# Refining a minibinder against a mycobacterial serine/threonine protein kinase

The starting design is a helical minibinder of 63 residues, modelled against a serine/threonine protein kinase from Mycobacterium sp. The target sequence may cover just one domain of that protein.

Target: MTEPPINEPPPAETITYEFHDASVPPPYHRSFVLTFDSDRARIVVDSYGQVLAEQTAPMNTGLWQQVAGSIPRDLVVQEPAEGCTGGTGFTVSVAEGGAVSFALSGSECGGANSNAAERLADWVAPVRALFPPMDQLAPDG

Starting design: QLYSPPLGKLLEHMLEWYGPKSKKEAKQILLEHFRNDPEKFGPKSEKEMEAVAEEFVEEYFSR

Computed backbone of the complex, before any changes:
Amino acid sequence: MTEPPINEPPPAETITYEFHDASVPPPYHRSFVLTFDSDRARIVVDSYGQVLAEQTAPMNTGLWQQVAGSIPRDLVVQEPAEGCTGGTGFTVSVAEGGAVSFALSGSECGGANSNAAERLADWVAPVRALFPPMDQLAPDG
Amino acid sequence: QLYSPPLGKLLEHMLEWYGPKSKKEAKQILLEHFRNDPEKFGPKSEKEMEAVAEEFVEEYFSR
């Protein structure tokens, strides 16, 4: 960290939540990245790297304080059983001053990490709700 | 028929994508996805998962 913010060293400046869809055909594959800070939120939806949708929405102070203040940093993620087909993935990271200060990733497979995935999805849901449902944002192809 | 037309279309594309060589392989693929991704495939009991996968695979390989 080369230079912290002068009078606001907040614990989270930019939060990124990623949902990694299961291995389904590209017309049905919808991964997304939510990036948000105190000013705005942005969603990018892709199918195997091909961007299908991108939107930005304003962030309000109350929502930001809620989600930034309740990052589930204490989650425990276990390695799922090898060879799982149809599993989904999740990633959360926090960047402070442009440097990653917290990161957590895992996959939900065969019941592994279902509680962690649910807690992360529940935690981020108010930010995700700033944007349309997936069937409107990036309908199956 | 134990599955909706939209689900049937998704399952057809799934099997075309994976290219399984047998009904057993195809059924295993579908069952793993049903268990791991109920939001995409719909919530199902184990009995329903088995019945839907079996019915679809039998129909798919009869074409």

Every structure and binding effect described here is inferred by computation, not observed in an experiment.

The binder's first helix lays Leu10, His13, Met14 and Trp17 over a largely nonpolar patch formed by target Val24, Pro25, Pro26 and Tyr28, while its Tyr18 hydrogen-bonds to the backbone of target Ser23. The second helix brings Glu32, His33 and Asn36 to the target's glycine-rich loops around Thr85 and Cys109. In the binder loop that follows, Lys40 forms a salt bridge with target Asp21.

## The periphery and the main contact helices

Round 1 tries Lys47Glu in the binder's third helix, where the lysine has no lasting contact with the target. Computed binding is essentially unchanged. The glutamate finds no partner either, which probably explains why reversing the charge matters so little. The parent sequence, meaning the best design so far, stays as it is.

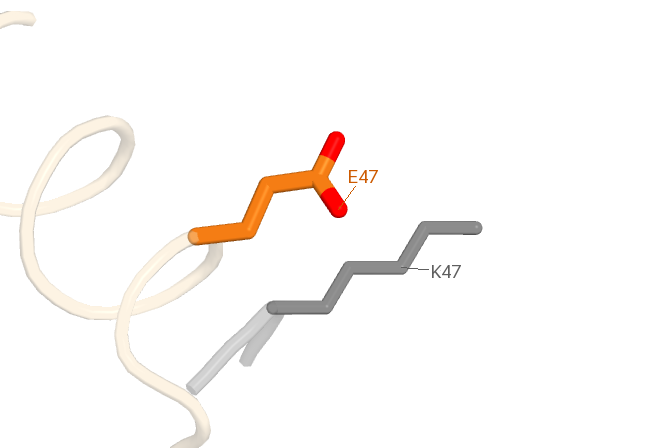
Lys47Glu is shown with the old side chain in gray and the new in orange; target residues, blue in close-ups, are too distant to appear here. Here and below, any dashes link polar atoms that lie close in one sampled model; a bond that most other predictions lack is treated as absent in the text.

Binder Asn36 rests against target Gly86, Gly87 and Cys109 and hydrogen-bonds to the backbone of Gly110. Round 2 makes Asn36Ile, and predicted affinity decreases. The variant cannot be placed reliably on the target, perhaps because isoleucine has no amide to pair with exposed backbone. Asn36 stays.

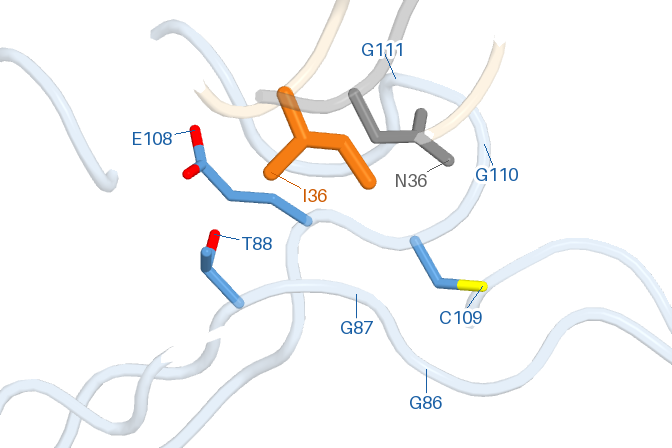
Asn36Ile is shown among target Gly86, Gly87, Cys109 and Gly110.

In round 3, Trp17Phe changes a first-helix residue that lies on target Pro25 and Pro26. The mutation is expected to help. Phenylalanine keeps both proline contacts and adds target Val24, although binder His33 loses touch with target Thr85. Aromatic faces pack well on proline, and the smaller ring may fit this patch more closely. Phe17 joins the parent sequence.

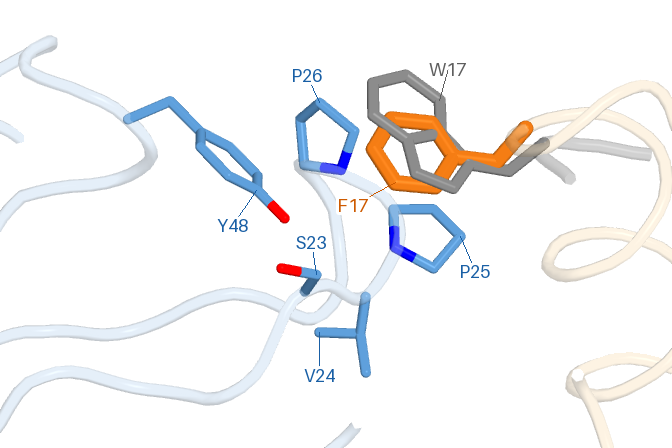
Trp17Phe appears beside target Val24, Pro25, Pro26 and Tyr48.

## The second helix and the glycine-rich loops

Round 4 tests Asn36Phe on an asparagine that now hydrogen-bonds to the backbone of target Thr85 and Gly110 and touches Gly86. Computed binding goes down sharply, and no dependable bound arrangement emerges. Like isoleucine, phenylalanine cannot supply those hydrogen bonds, and its bulk may add crowding.

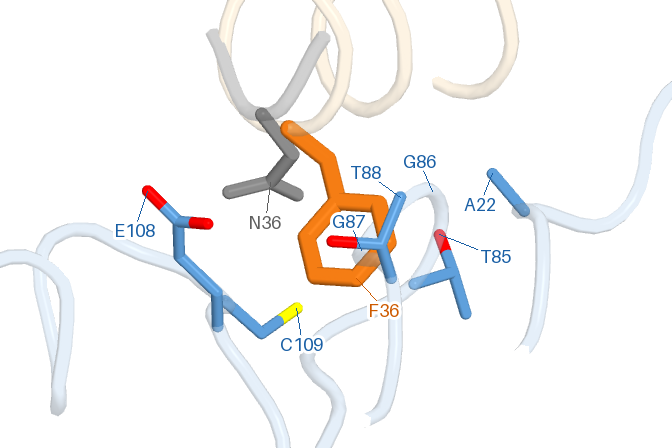
Asn36Phe is overlaid on the parent's pose near target Thr85, Gly86, Gly87 and Cys109.

One helical turn away, binder Glu32 touches target Thr85 and hydrogen-bonds to it. With Glu32Tyr in round 5, the modelled interface deteriorates badly. The binder's position is too uncertain to read new contacts, but a large, rigid ring may be hard to accommodate against this loop.

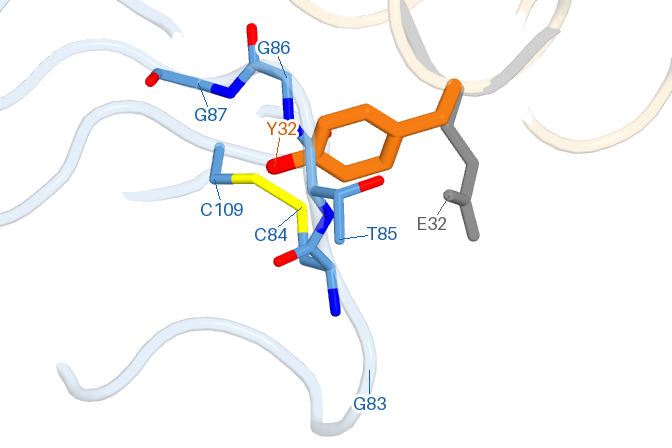
Glu32Tyr is superimposed on the parent's pose beside target Cys84, Thr85 and Gly86.

Round 6 combines His33Asn+Asn36Trp. Both original residues touch target Gly86, and Asn36 also holds the nearby backbone. Predicted affinity decreases steeply, with no trustworthy placement of the binder. The mutations cannot be judged separately, though the result fits the earlier losses on replacing Asn36.

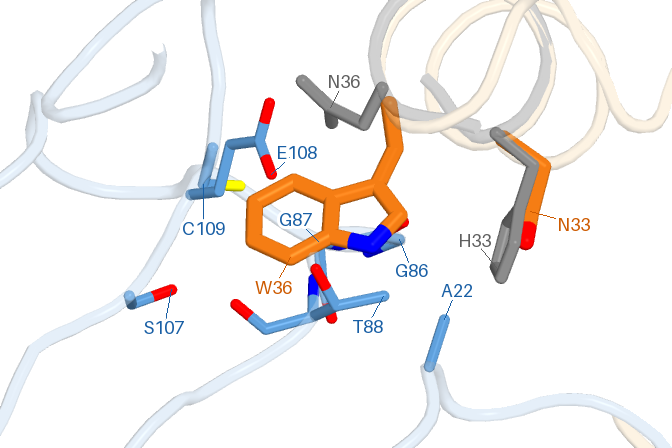
His33Asn+Asn36Trp is laid onto the parent's pose with target Ala22, Gly86, Gly87 and Cys109.

Glu32Tyr+Lys40Arg, in round 7, changes the binder's partners for target Thr85 and Asp21; the lysine also touches target Val24 and bonds to the backbone of Tyr28. The pair is expected to hurt greatly, and its binding geometry is unresolved. Glu32Tyr alone already causes a large loss, so this says little about arginine. The parent sequence still carries only Trp17Phe.

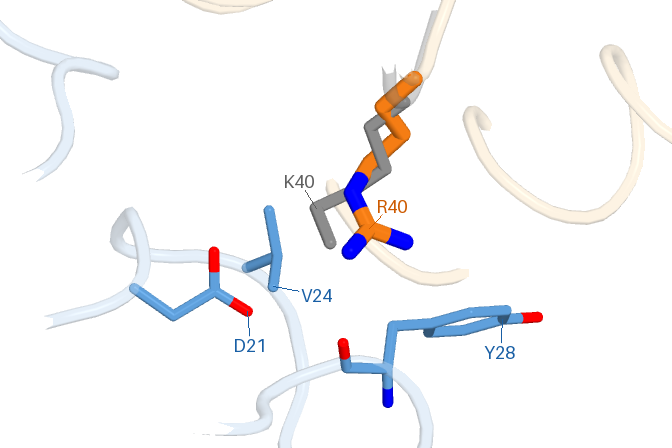
Lys40Arg is overlaid on the parent's pose near target Asp21, Val24 and Tyr28.

## The first helix and the nonpolar patch

Round 8 introduces Leu10His where the binder's leucine leans on target Tyr28. Computed binding goes far down, leaving no clear docking position. A plausible reason is that polar histidine pays more to shed its water and offers less hydrophobic surface.

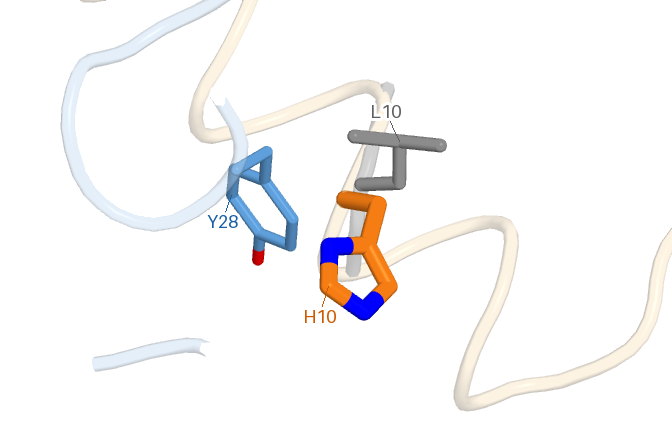
Leu10His is superimposed on the parent's pose next to target Tyr28.

Binder Met14 covers target Val24 and Pro25, and round 9 makes Met14Ser. The modelled interface deteriorates severely. No reliable contacts can be assigned, but serine is probably too short and polar to cover this surface. Met14 is retained.

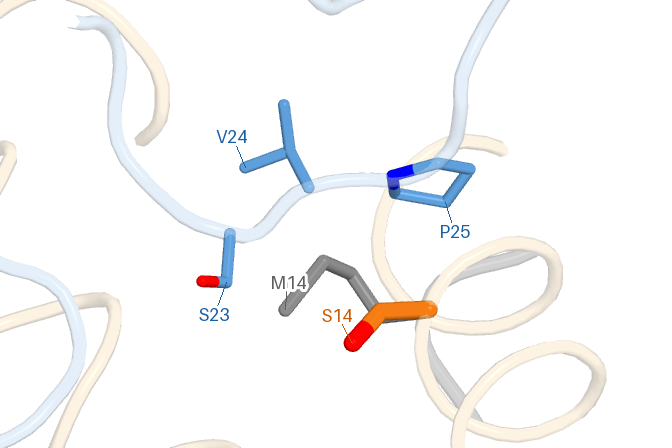
Met14Ser is laid onto the parent's pose by target Ser23, Val24 and Pro25.

Round 10 returns to the leucine on target Tyr28 with Leu10Phe. Predicted affinity increases. The ring reaches target Val24 as well as Tyr28, and this broader nonpolar contact seems to outweigh the loss of the hydrogen bond from binder Lys40 to the Tyr28 backbone. Phe10 is carried forward.

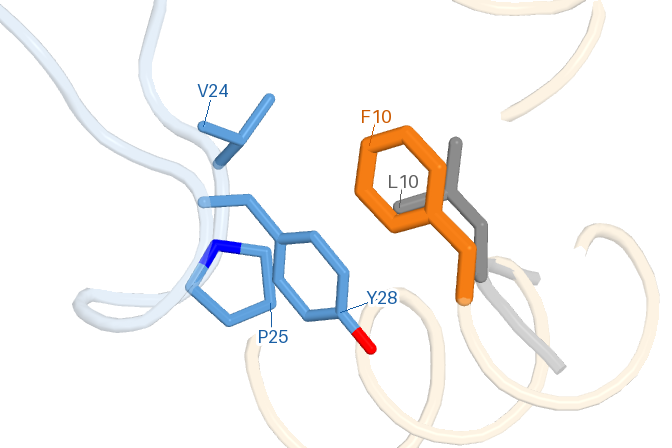
Leu10Phe is shown with target Val24, Pro25 and Tyr28.

Phe10Tyr, in round 11, adds a hydroxyl to the ring spanning target Val24 and Tyr28. It is expected to hurt a great deal, and the binder no longer settles convincingly in place. The hydroxyl may be crowded or buried without a partner. Together with the histidine result, this suggests that a ring here needs to be nonpolar.

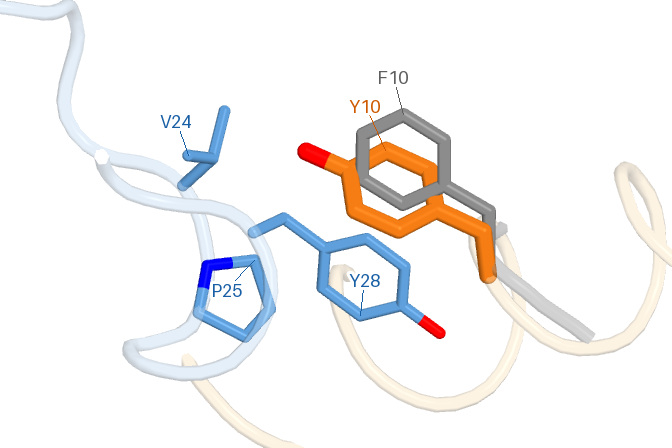
Phe10Tyr is overlaid on the parent's pose beside target Val24, Pro25 and Tyr28.

Round 12 exchanges the same ring for a flexible chain through Phe10Met. Computed binding goes down. Methionine touches target Tyr28 but misses Val24, and although binder Lys40 regains its backbone hydrogen bond, that does not make up the difference. Like leucine, methionine appears to cover too little of the patch, so Phe10 stays.

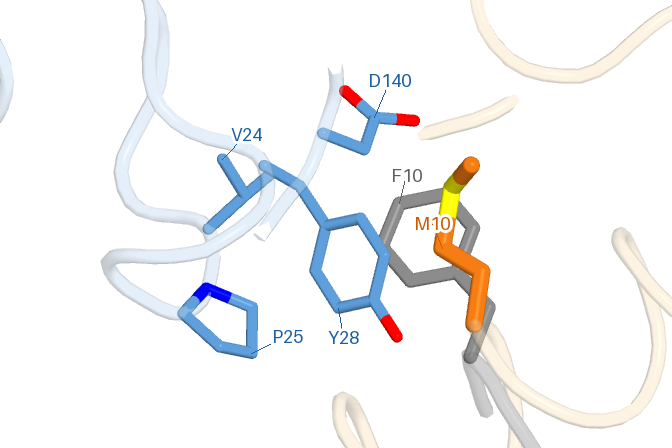
Phe10Met appears with target Val24, Pro25, Tyr28 and Asp140.

## Across the site: target Thr85, Asp21 and Pro25

In round 13, Glu32Asp shortens the binder side chain that touches and hydrogen-bonds to target Thr85. The modelled interface improves. Aspartate still rests on Thr85 but loses the hydrogen bond, so the contacts do not explain the gain. A preference for a compact residue would fit both this result and the one for tyrosine. Asp32 enters the parent sequence.

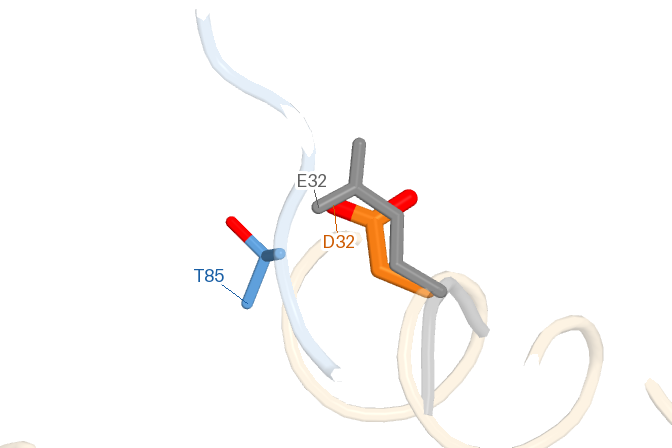
Glu32Asp is shown next to target Thr85.

Round 14 makes His13Ala+Lys40Arg. Binder His13 lies against target Pro25 and Tyr28 and hydrogen-bonds to the latter, while Lys40 now has only its salt bridge to target Asp21. Computed binding goes up. Ala13 keeps the Pro25 contact, and Arg40 holds the salt bridge while reaching target Val24 and hydrogen-bonding to the Tyr28 backbone. Arginine's broad guanidinium group may help it engage several partners, but neither mutation is tested alone, so the gain belongs to the pair. Both are kept.

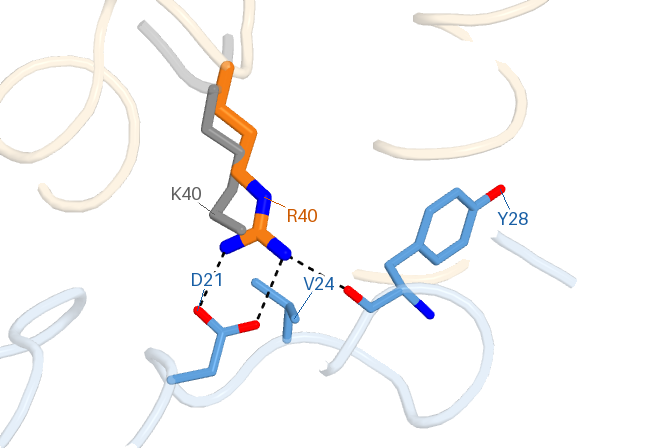
Lys40Arg is drawn with target Asp21, Val24 and Tyr28.

Binder Lys9 only grazes target Tyr28, and His33 sits on target Gly86. Round 15 changes them through Lys9Asp+His33Phe, and predicted affinity decreases. Asp9 remains marginal, while Phe33 spreads over target Ser23, Val24, Thr85 and Gly86, and binder Asn36 loses contact with target Cys109. The ring may disturb Asn36, or the charge reversal may be costly. Despite the wider contact at position 33, neither mutation is adopted.

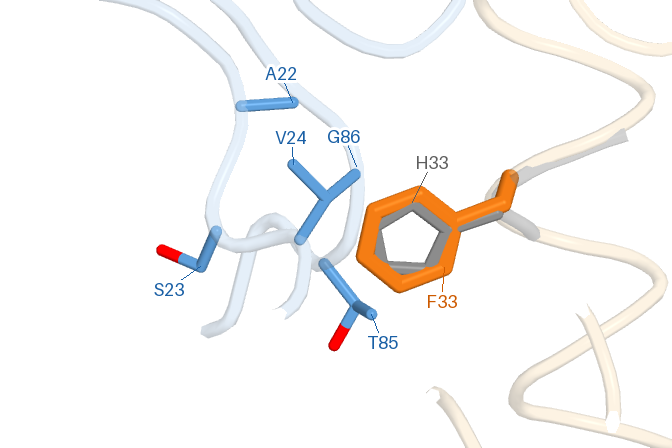
His33Phe is shown among target Ser23, Val24, Thr85 and Gly86.

Round 16 tries Met14Phe+Phe41Tyr, altering the methionine on target Val24 and Pro25 and a binder loop residue with no persistent target contact. The modelled interface deteriorates markedly. Phe14 touches the same residues as methionine, Tyr41 brushes Val24, and binder Ala13 loses its contact with Pro25. A rigid ring at position 14 might shift the helix, though a cost from Tyr41 cannot be excluded. The parent sequence is unchanged.

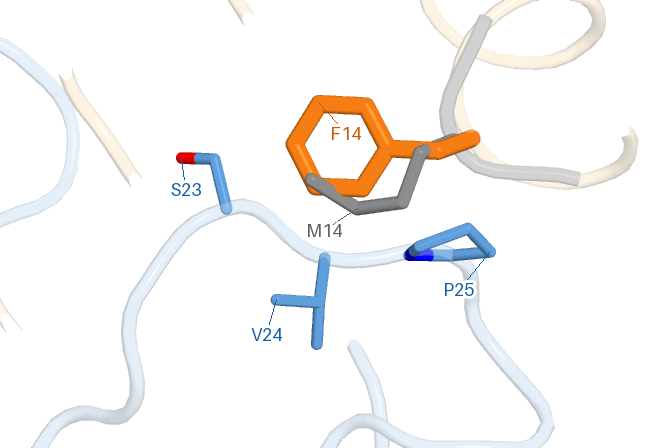
Met14Phe appears beside target Ser23, Val24 and Pro25.

## The interface as a whole

The best design is the one from round 14, carrying Leu10Phe+His13Ala+Trp17Phe+Glu32Asp+Lys40Arg. Its predicted affinity is far higher than that of the starting design, and its interface is modelled with confidence.

Final design: QLYSPPLGKFLEAMLEFYGPKSKKEAKQILLDHFRNDPERFGPKSEKEMEAVAEEFVEEYFSR

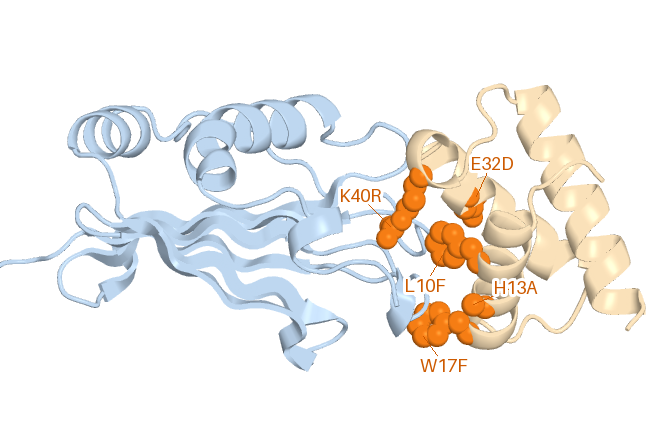
The final complex is shown with the target in pale blue, the binder in pale orange and the side chains that differ from the start as orange spheres.

The predictions favor a closely fitted nonpolar face over target Val24, Pro25, Pro26 and Tyr28. On the binder, that means phenylalanine at positions 10 and 17, with flexible methionine at 14. In the final model, Phe17 also reaches target Tyr48.

Around that face, they favor polar groups that meet the target's backbone: binder Asn36 for Thr85 and Gly110, and Arg40 for Tyr28, along with its salt bridge to target Asp21. Arg40 is supported only in combination with alanine at 13. Compact Asp32 suits target Thr85, and binder His33 remains on target Gly86. Binder Tyr18 bonds to the backbone of target Ser23, although no round tests its importance.

The predictions argue against polar side chains at binder positions 10 and 14, tyrosine at 32, and hydrophobic replacements for Asn36. Phenylalanine at 14 or 33 also calls for caution, though each appears only alongside another mutation.